Mutational analysis of a minibinder against a ferric iron ABC transporter subunit

The surface covered by the binder is a patch of short strands and connecting loops on the ATP-binding protein of a ferric iron ABC transporter from the Klebsiella/Raoultella group. The target sequence may represent only one domain of that protein.

Target sequence: MDEETALFLGDALILPARLSPGRASCALGDLATDALHPAGEGRVMLRPEQLSVSVSGPQESTAIIRDVDFSGQLSTLTLSMAGHERPIVLRTVSQPAWQPGAMVRLTVSGKARVFSG

Starting sequence of the 93-residue helical binder: SEAFEALKELLLEFVLEQFPRFGKELAKMKSKDADKLLKELLKARKEFLKAYKADDEEGVFKAYFEFVKVMREIRRERRRERRERRRERRERQ

Structure prediction before any mutation:
Amino acid sequence: MDEETALFLGDALILPARLSPGRASCALGDLATDALHPAGEGRVMLRPEQLSVSVSGPQESTAIIRDVDFSGQLSTLTLSMAGHERPIVLRTVSQPAWQPGAMVRLTVSGKARVFSG
Amino acid sequence: SEAFEALKELLLEFVLEQFPRFGKELAKMKSKDADKLLKELLKARKEFLKAYKADDEEGVFKAYFEFVKVMREIRRERRRERRERRRERRERQ
Repeated sequence: MDEETALFLGDALILPARLSPGRASCALGDLATDALHPAGEGRVMLRPEQLSVSVSGPQESTAIIRDVDFSGQLSTLTLSMAGHERPIVLRTVSQPAWQPGAMVRLTVSGKARVFSG
Repeated sequence: SEAFEALKELLLEFVLEQFPRFGKELAKMKSKDADKLLKELLKARKEFLKAYKADDEEGVFKAYFEFVKVMREIRRERRRERRERRRERRERQ
């Protein structure tokens, strides 16, 4: 899926990254990629289902919660992450720790999709 | 640290955005603790900005956590005040 198609679908998180074959370094850390790409600057795409949120201390945190919309067993979190101007919106299991201002760690499952430049 | 550099601008933006909003919430409160909470919020913001300008990692996180703690206290007091008003109206009817 190219960048234009990912933006059209509306759910993708697209991040700048430093690429190496099979790897990408970005704001979410050092990620495995879905293909081998030449080293250099690029972008990676992640889908919301690849992201997990956990309560964390300052040394492990990558984001802060801006807003929480409680729906019962699920909450919708609006997150701010370093190096990414657009808010990230995720749904996750409700817990008392989800509050505005809370520091959290975002972790990635699976592989990031690389956009050819 | 790299974590501090990544977060400090997000923390600053959050503090600057939330302070005037909570000032407005405090102005609406009739609780006798509203002035005390405003002083605590001002103090936490002041300490945060001081630590931020000094690039003091421990100070930034410590003041940030205090700021968020006061925010939570204000929200709890606001919710308590609204529940008391609803109860009083029902009792008069």

In the starting design, the binder's first helix lies along target Gln59 to Arg66 and Ser80 to Ala82, while its third helix covers Pro58, Gly101 and Met103. All structures and outcomes here are computed by a predictive model, not measured in an assay. Each mutant is made from, and compared with, the best design so far, called the reference.

Once phenylalanine 61 is mutated to leucine, the predicted interaction persists essentially unaltered. Phe61, on the binder's third helix, rests against target Pro58 and Met103. The smaller leucine reaches only Pro58, and binder Phe65 loses its own contact with that proline. An aromatic ring seems dispensable here, but the mutation offers no gain and is not kept.

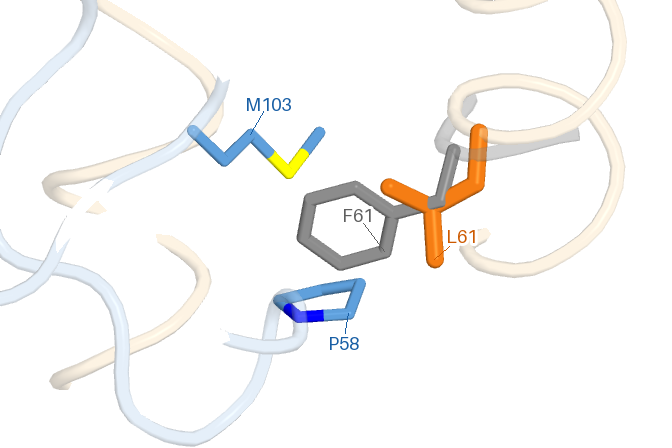
Phenylalanine 61 to leucine beside target Pro58 and Met103, with the old side chain gray, the new one orange and target residues blue. Each close-up shows one of several predicted models, with close polar atoms joined by dashes; only those that persist from model to model count as bonds in the text.

Leucine 10 to methionine, together with glutamate 17 to aspartate, likely has no effect on binding in the model. Both lie on the first helix. Met10 fits against target Ile64, Ser80, Met81 and Ala82 as leucine does, and the shorter Asp17 retains the salt bridge to target Arg66. Each mutation conserves the chemistry of its site, and the reference stands.

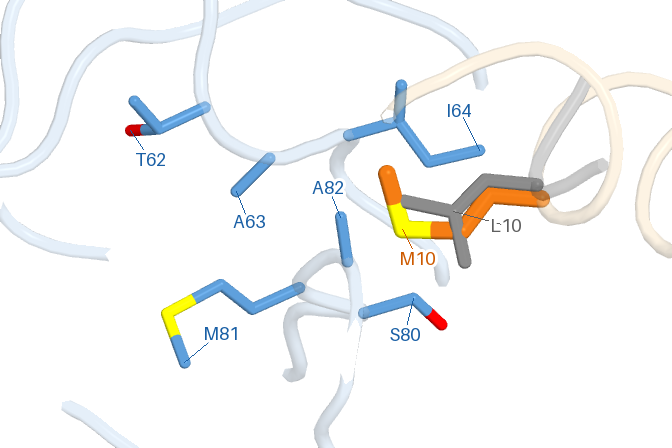
Leucine 10 to methionine among target Ile64, Ser80, Met81 and Ala82.

Alanine 3 to arginine, with leucine 37 to phenylalanine, leaves predicted affinity about as it is. Ala3, near the start of the first helix, touches target Gln59; arginine keeps that contact and adds a hydrogen bond to the Gln59 backbone. Position 37, on the second helix, makes no lasting contact with the target in either form. The new bond brings no evident benefit in this pairing, and neither mutation is retained.

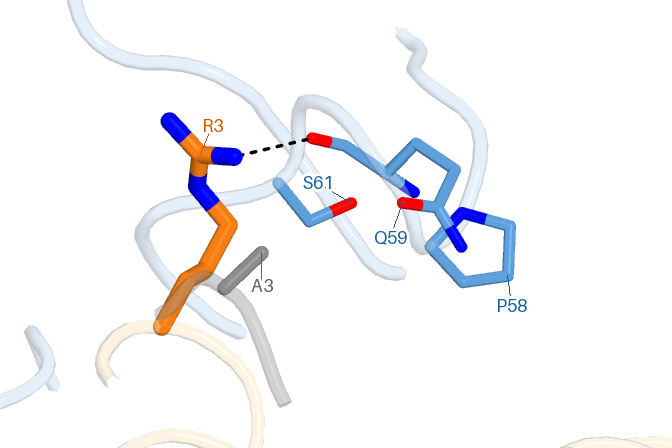
Alanine 3 to arginine near target Pro58, Gln59 and Ser61.

Glutamate 13 to asparagine appears neutral in the prediction. Either side chain only grazes target Arg66 from the first helix, which may explain why the charge matters little. A hydrogen bond from binder Glu57 to target Gln59 also disappears at no apparent cost. The reference is unchanged.

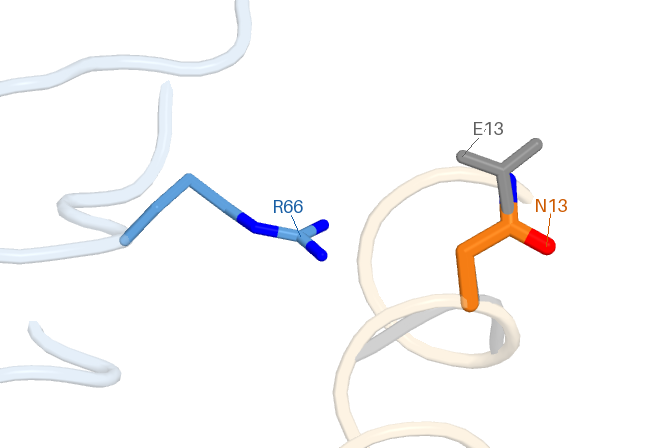
Glutamate 13 to asparagine beside target Arg66.

In the tyrosine 64 to threonine mutant, modelled binding is far weaker than in the reference. Tyr64, on the third helix, lies against target Gly101 and Met103 and hydrogen-bonds to the Gly101 backbone. With threonine, the model cannot place the binder reliably. Threonine has a hydroxyl too, but is probably too short to deliver it or to cover the surface beneath the ring. Tyrosine stays.

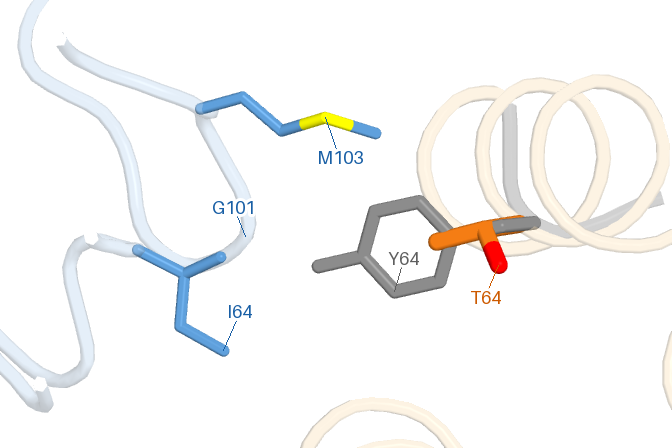
Tyrosine 64 to threonine, laid onto the earlier design's pose, with target Ile64, Gly101 and Met103.

Once tyrosine 64 is mutated to phenylalanine, the predicted interaction weakens. The ring still covers target Gly101 and Met103, but without the hydroxyl the backbone hydrogen bond is gone. The loss is milder than with threonine, suggesting that both the ring and its hydroxyl contribute. This mutant is also set aside.

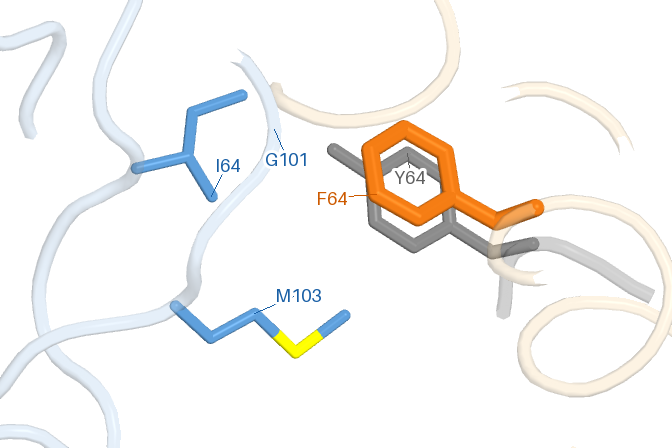
Tyrosine 64 to phenylalanine near target Ile64, Gly101 and Met103.

According to the model, leucine 10 to phenylalanine likely diminishes binding severely. Leu10 sits among target Ile64, Ser80, Met81 and Ala82, and the mutant has no dependable bound arrangement. Since flexible methionine is tolerated here, hydrophobicity alone seems insufficient: a broad, rigid ring may simply not fit. Leucine is retained.

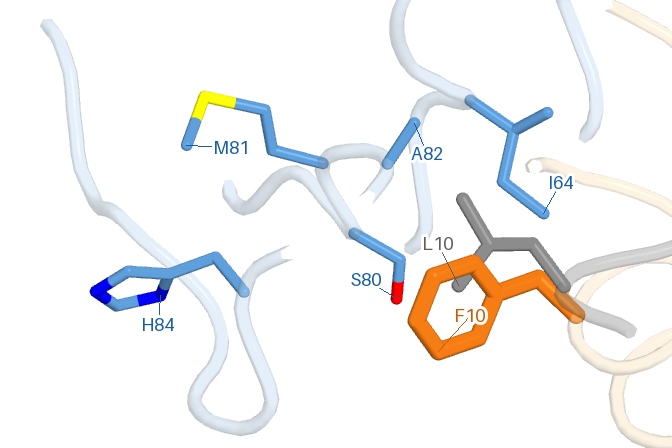
Leucine 10 to phenylalanine among target Ile64, Ser80, Met81, Ala82 and His84.

Alanine 3 to arginine, now with arginine 72 to asparagine, improves predicted affinity. Arg3 hydrogen-bonds to the backbone of target Gln59 and Ser61. On the third helix, where Arg72 only brushes target Gln99, asparagine settles against it and bonds to the Pro100 backbone. Binder Met71 gains contact with Pro100 and Leu10 with Ala63, while Leu11 leaves Met103. Arg3 gives no gain in its earlier pairing, but neither mutation is tested alone, so the credit remains with the pair. This mutant becomes the reference.

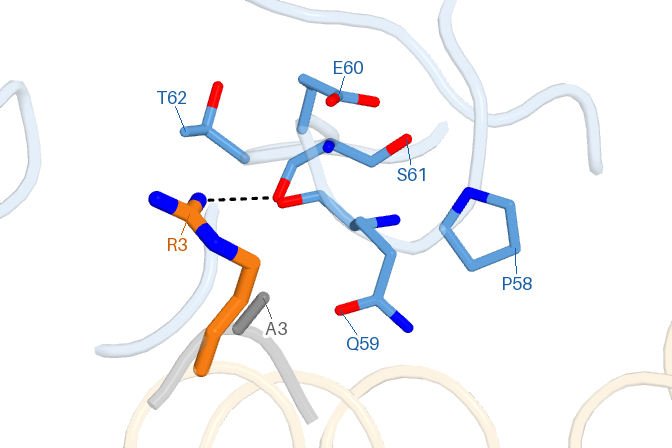
Alanine 3 to arginine beside target Pro58 to Thr62.

Leucine 7 to proline appears to compromise binding in the prediction. Leu7, on the first helix, contacts target Met103 in the reference, whereas proline only skims Pro58 and Ser61. Binder Arg3 loses its hold on Gln59, and Leu10 its contact with Ala63. Proline lacks the amide hydrogen a helix needs, so it may distort this segment as well as removing hydrophobic bulk. It is not kept.

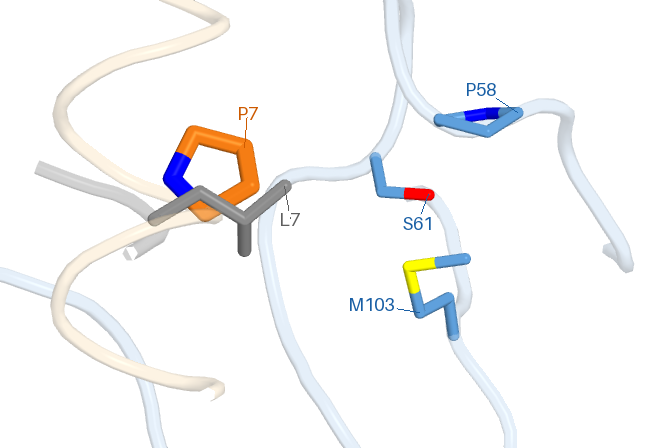
Leucine 7 to proline near target Pro58, Ser61 and Met103.

In the phenylalanine 14 to tyrosine mutant, modelled binding is stronger than in the reference. The ring, on the first helix, still lies against target Ile64, Arg66 and Gly101, and the added hydroxyl allows a hydrogen bond to the Gly101 backbone. This probably accounts for the gain, mirroring the result at position 64. Elsewhere, binder Arg3 bonds to the Pro58 backbone, Phe4 meets Pro58 and Ala6 meets Ala82, while Arg3 and Asn72 stop resting on Gln59 and Gln99, respectively. Tyr14 is carried forward.

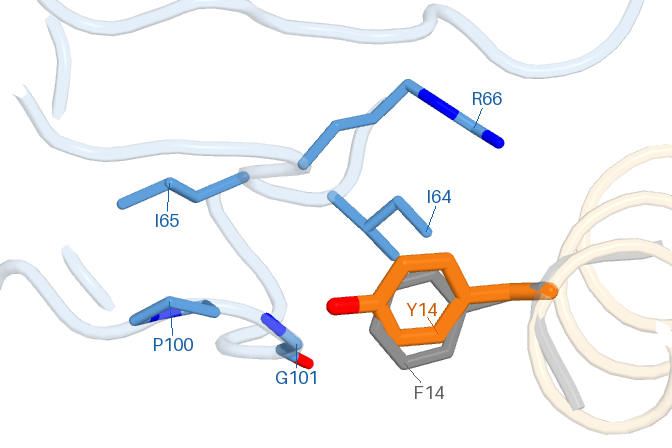
Phenylalanine 14 to tyrosine with target Ile64, Ile65, Arg66, Pro100 and Gly101.

Once alanine 6 to leucine and leucine 10 to lysine are introduced, the predicted interaction weakens sharply. In the reference, both positions touch target Ala82, and Leu10 also meets Ile64 and Ser80. The mutant yields no trustworthy complex. Lysine would put a charge in a largely nonpolar site and leucine could crowd Ala82, but their effects cannot be separated. Both are discarded.

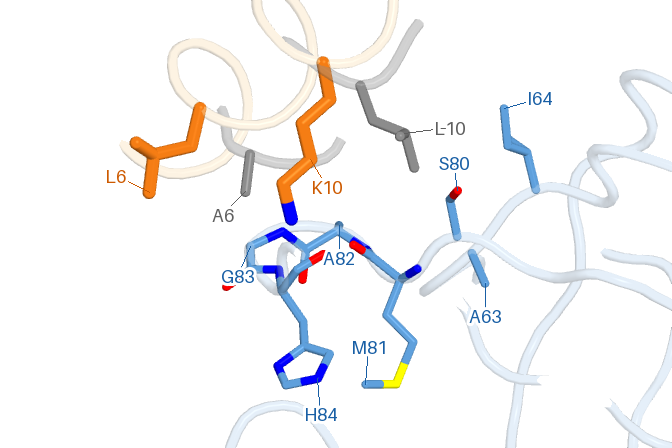
Leucine 10 to lysine and alanine 6 to leucine, laid onto the earlier design's pose, with target Ala63, Ile64 and Ser80 to His84.

The model indicates that phenylalanine 61 to leucine, with phenylalanine 65 to tryptophan, likely diminishes binding. Both phenylalanines cover target Pro58 and Met103 from the third helix. Leu61 keeps only Pro58, and Trp65 makes no stable contact. Binder Arg3 loses its backbone bonds, although Leu10 gains Met81. The earlier tolerance of Leu61 casts suspicion on the bulky tryptophan, but that result comes from a different reference. Neither mutation is kept.

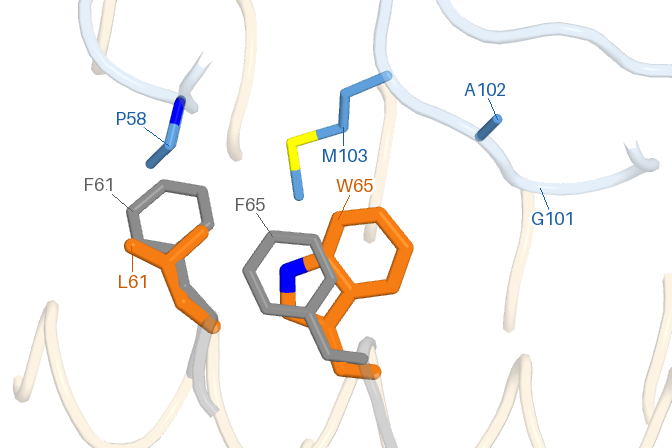
Phenylalanine 61 to leucine and phenylalanine 65 to tryptophan near target Pro58, Gly101, Ala102 and Met103.

Leucine 7 to serine, with tyrosine 64 to serine, greatly weakens predicted affinity. Leu7 normally meets target Pro58 and Met103, and Tyr64 covers and bonds to Gly101. With small polar residues at both sites, the model finds no convincing placement. The earlier threonine result suggests that losing Tyr64 could suffice, leaving the share of Ser7 unknown. The reference stands.

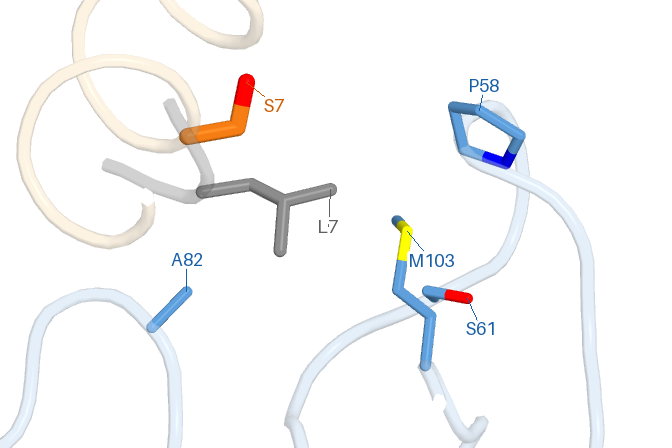
Leucine 7 to serine, laid onto the earlier design's pose, with target Pro58, Ser61, Ala82 and Met103.

Aspartate 35 to alanine appears to boost binding in the prediction. Neither residue makes lasting contact with the target from this site on the second helix, so the contacts do not explain the gain. Alanine favors helices more than aspartate does and might steady the binder's fold, though this is conjecture. The mutant becomes the reference.

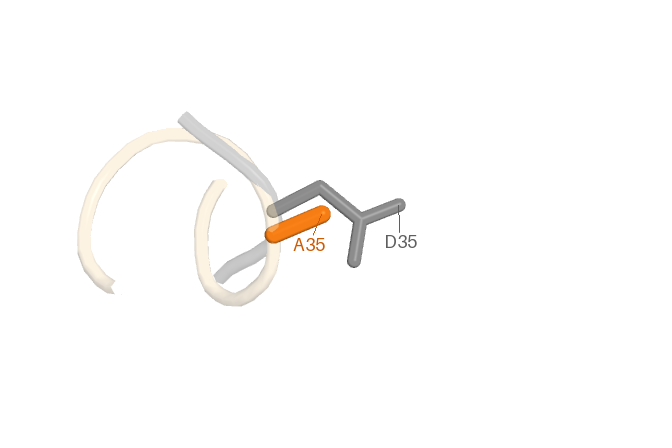
Aspartate 35 to alanine, with no target residue close enough to be drawn.

In the mutant combining leucine 7 to proline and glutamate 57 to glutamine, modelled binding is far weaker than in the reference. Pro7 loses leucine's contact with target Pro58, while position 57, on the third helix, has no persistent contact before or after. The binder shifts on the target and Arg3 loses its backbone bonds, although Leu10 gains Met81 and Tyr64 gains Met103. Proline is the likelier cause, given its effect alone, but Gln57 may add to the loss. Both are dropped.

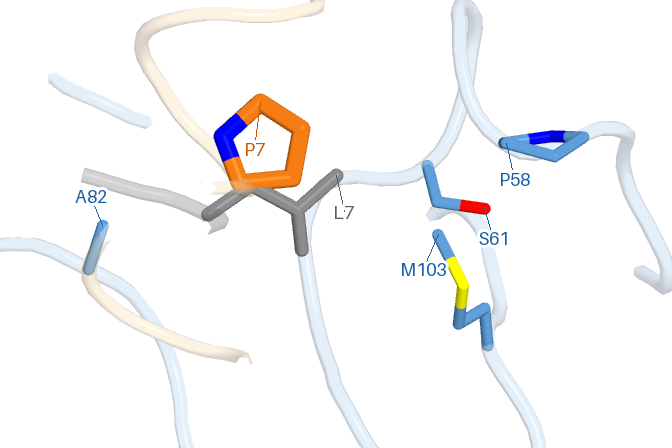
Leucine 7 to proline with target Pro58, Ser61, Ala82 and Met103.

Once lysine 30 is mutated to arginine, the predicted interaction remains much the same. The position lies in a binder loop that does not engage the target, and the positive charge is conserved. Lysine stays.

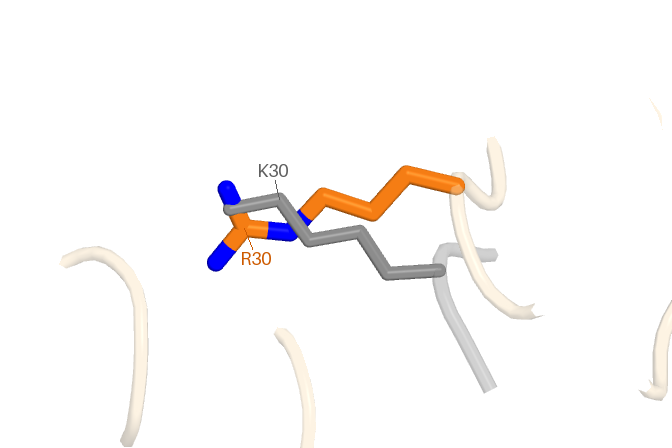
Lysine 30 to arginine, with no target residue near enough to be shown.

By the model's account, phenylalanine 4 to tyrosine, with leucine 11 to glutamate, likely diminishes binding substantially. On the first helix, Phe4 touches target Pro58 and Gln59, whereas tyrosine keeps only Pro58. Leu11 rests on target Met103, which glutamate scarcely reaches. New contacts from binder Leu7 to Ser61 and Leu10 to Met81 do not compensate. A carboxylate beside a nonpolar methionine is a plausible cause, but neither mutation is isolated, and neither is kept.

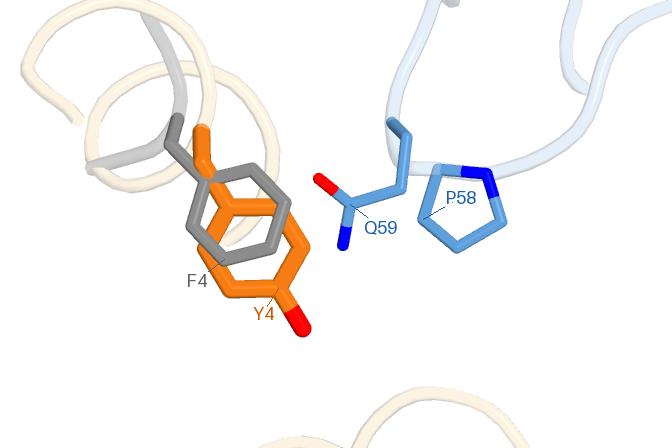
Phenylalanine 4 to tyrosine beside target Pro58 and Gln59.

Glutamate 2 to proline leaves predicted affinity essentially as it is. Neither residue holds a contact with the target. Proline is generally accommodated at the very start of a helix, which may explain the contrast with position 7. The reference is unchanged.

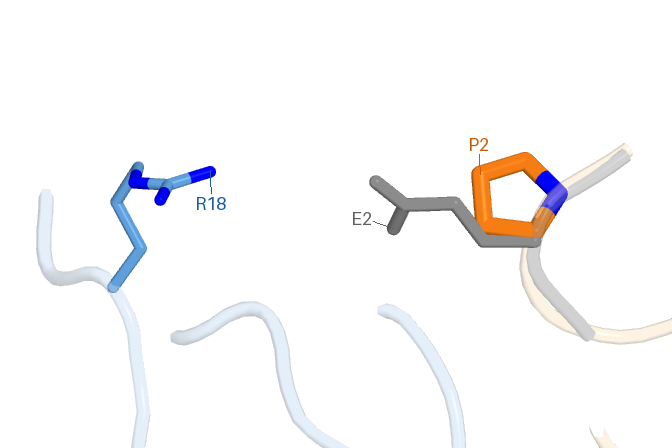
Glutamate 2 to proline with target Arg18.

Arginine 3 to glutamine, with valine 68 to asparagine, appears to compromise binding in the prediction. Arg3 bonds to the backbone of target Pro58, Gln59 and Ser61; the shorter, neutral glutamine merely brushes Ala27, Thr62 and Ala82. On the third helix, Asn68 touches target Gly101 as valine does. Binder Phe4 loses Pro58 and Met71 loses Pro100, while Leu7 gains Ser61 and Tyr64 gains Met103. The lost hydrogen bonds could explain the decline, as could the added polarity at position 68. The pair is not kept.

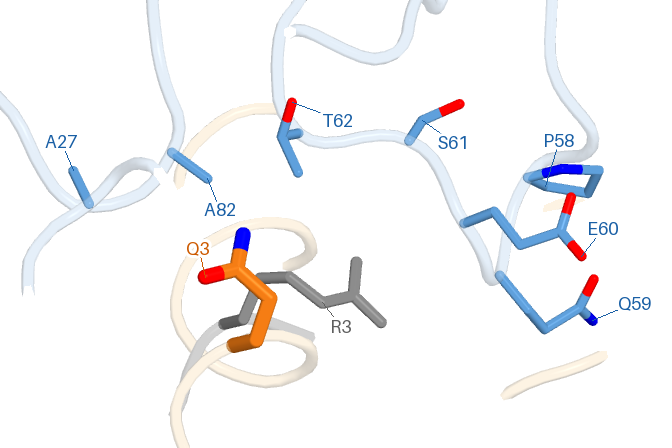
Arginine 3 to glutamine with target Ala27, Pro58 to Thr62 and Ala82.

The best design overall therefore carries alanine 3 to arginine, phenylalanine 14 to tyrosine, aspartate 35 to alanine and arginine 72 to asparagine. It is predicted to bind far better than the starting design, and its interface is modelled with confidence.

Final sequence: SERFEALKELLLEYVLEQFPRFGKELAKMKSKDAAKLLKELLKARKEFLKAYKADDEEGVFKAYFEFVKVMNEIRRERRRERRERRRERRERQ

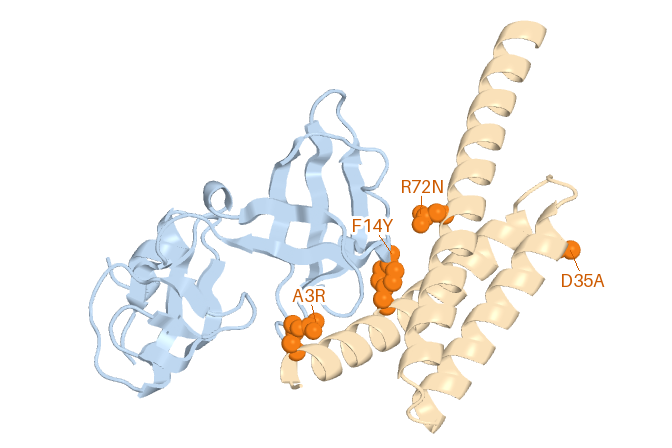
The whole final complex, with the target pale blue, the binder pale orange and side chains that differ from the start as orange spheres.

On this target, the predictions favor a binder that combines close nonpolar packing with hydrogen bonds to exposed backbone. The clearest preference is for tyrosine at binder positions 14 and 64, each covering target Gly101 and bonding to its backbone. Arg3 and Asn72, favored as a pair, extend this pattern to the Pro58 to Ser61 loop and to Pro100. Position 10 suits leucine or methionine against target Ile64, Ser80 and Ala82. Hydrophobic residues at 4, 7, 11, 61 and 65 cover Pro58 and Met103, and either acidic residue at 17 can pair with Arg66. Away from the interface, alanine is favored at 35 for reasons the contacts do not reveal.

The predictions disfavor a small side chain or a missing hydroxyl at 64, phenylalanine at 10 and proline at 7. On the less certain evidence of paired mutations, they also argue against charge at 10 or 11, added bulk at 6 or 65, and shortening Arg3 or making position 68 polar.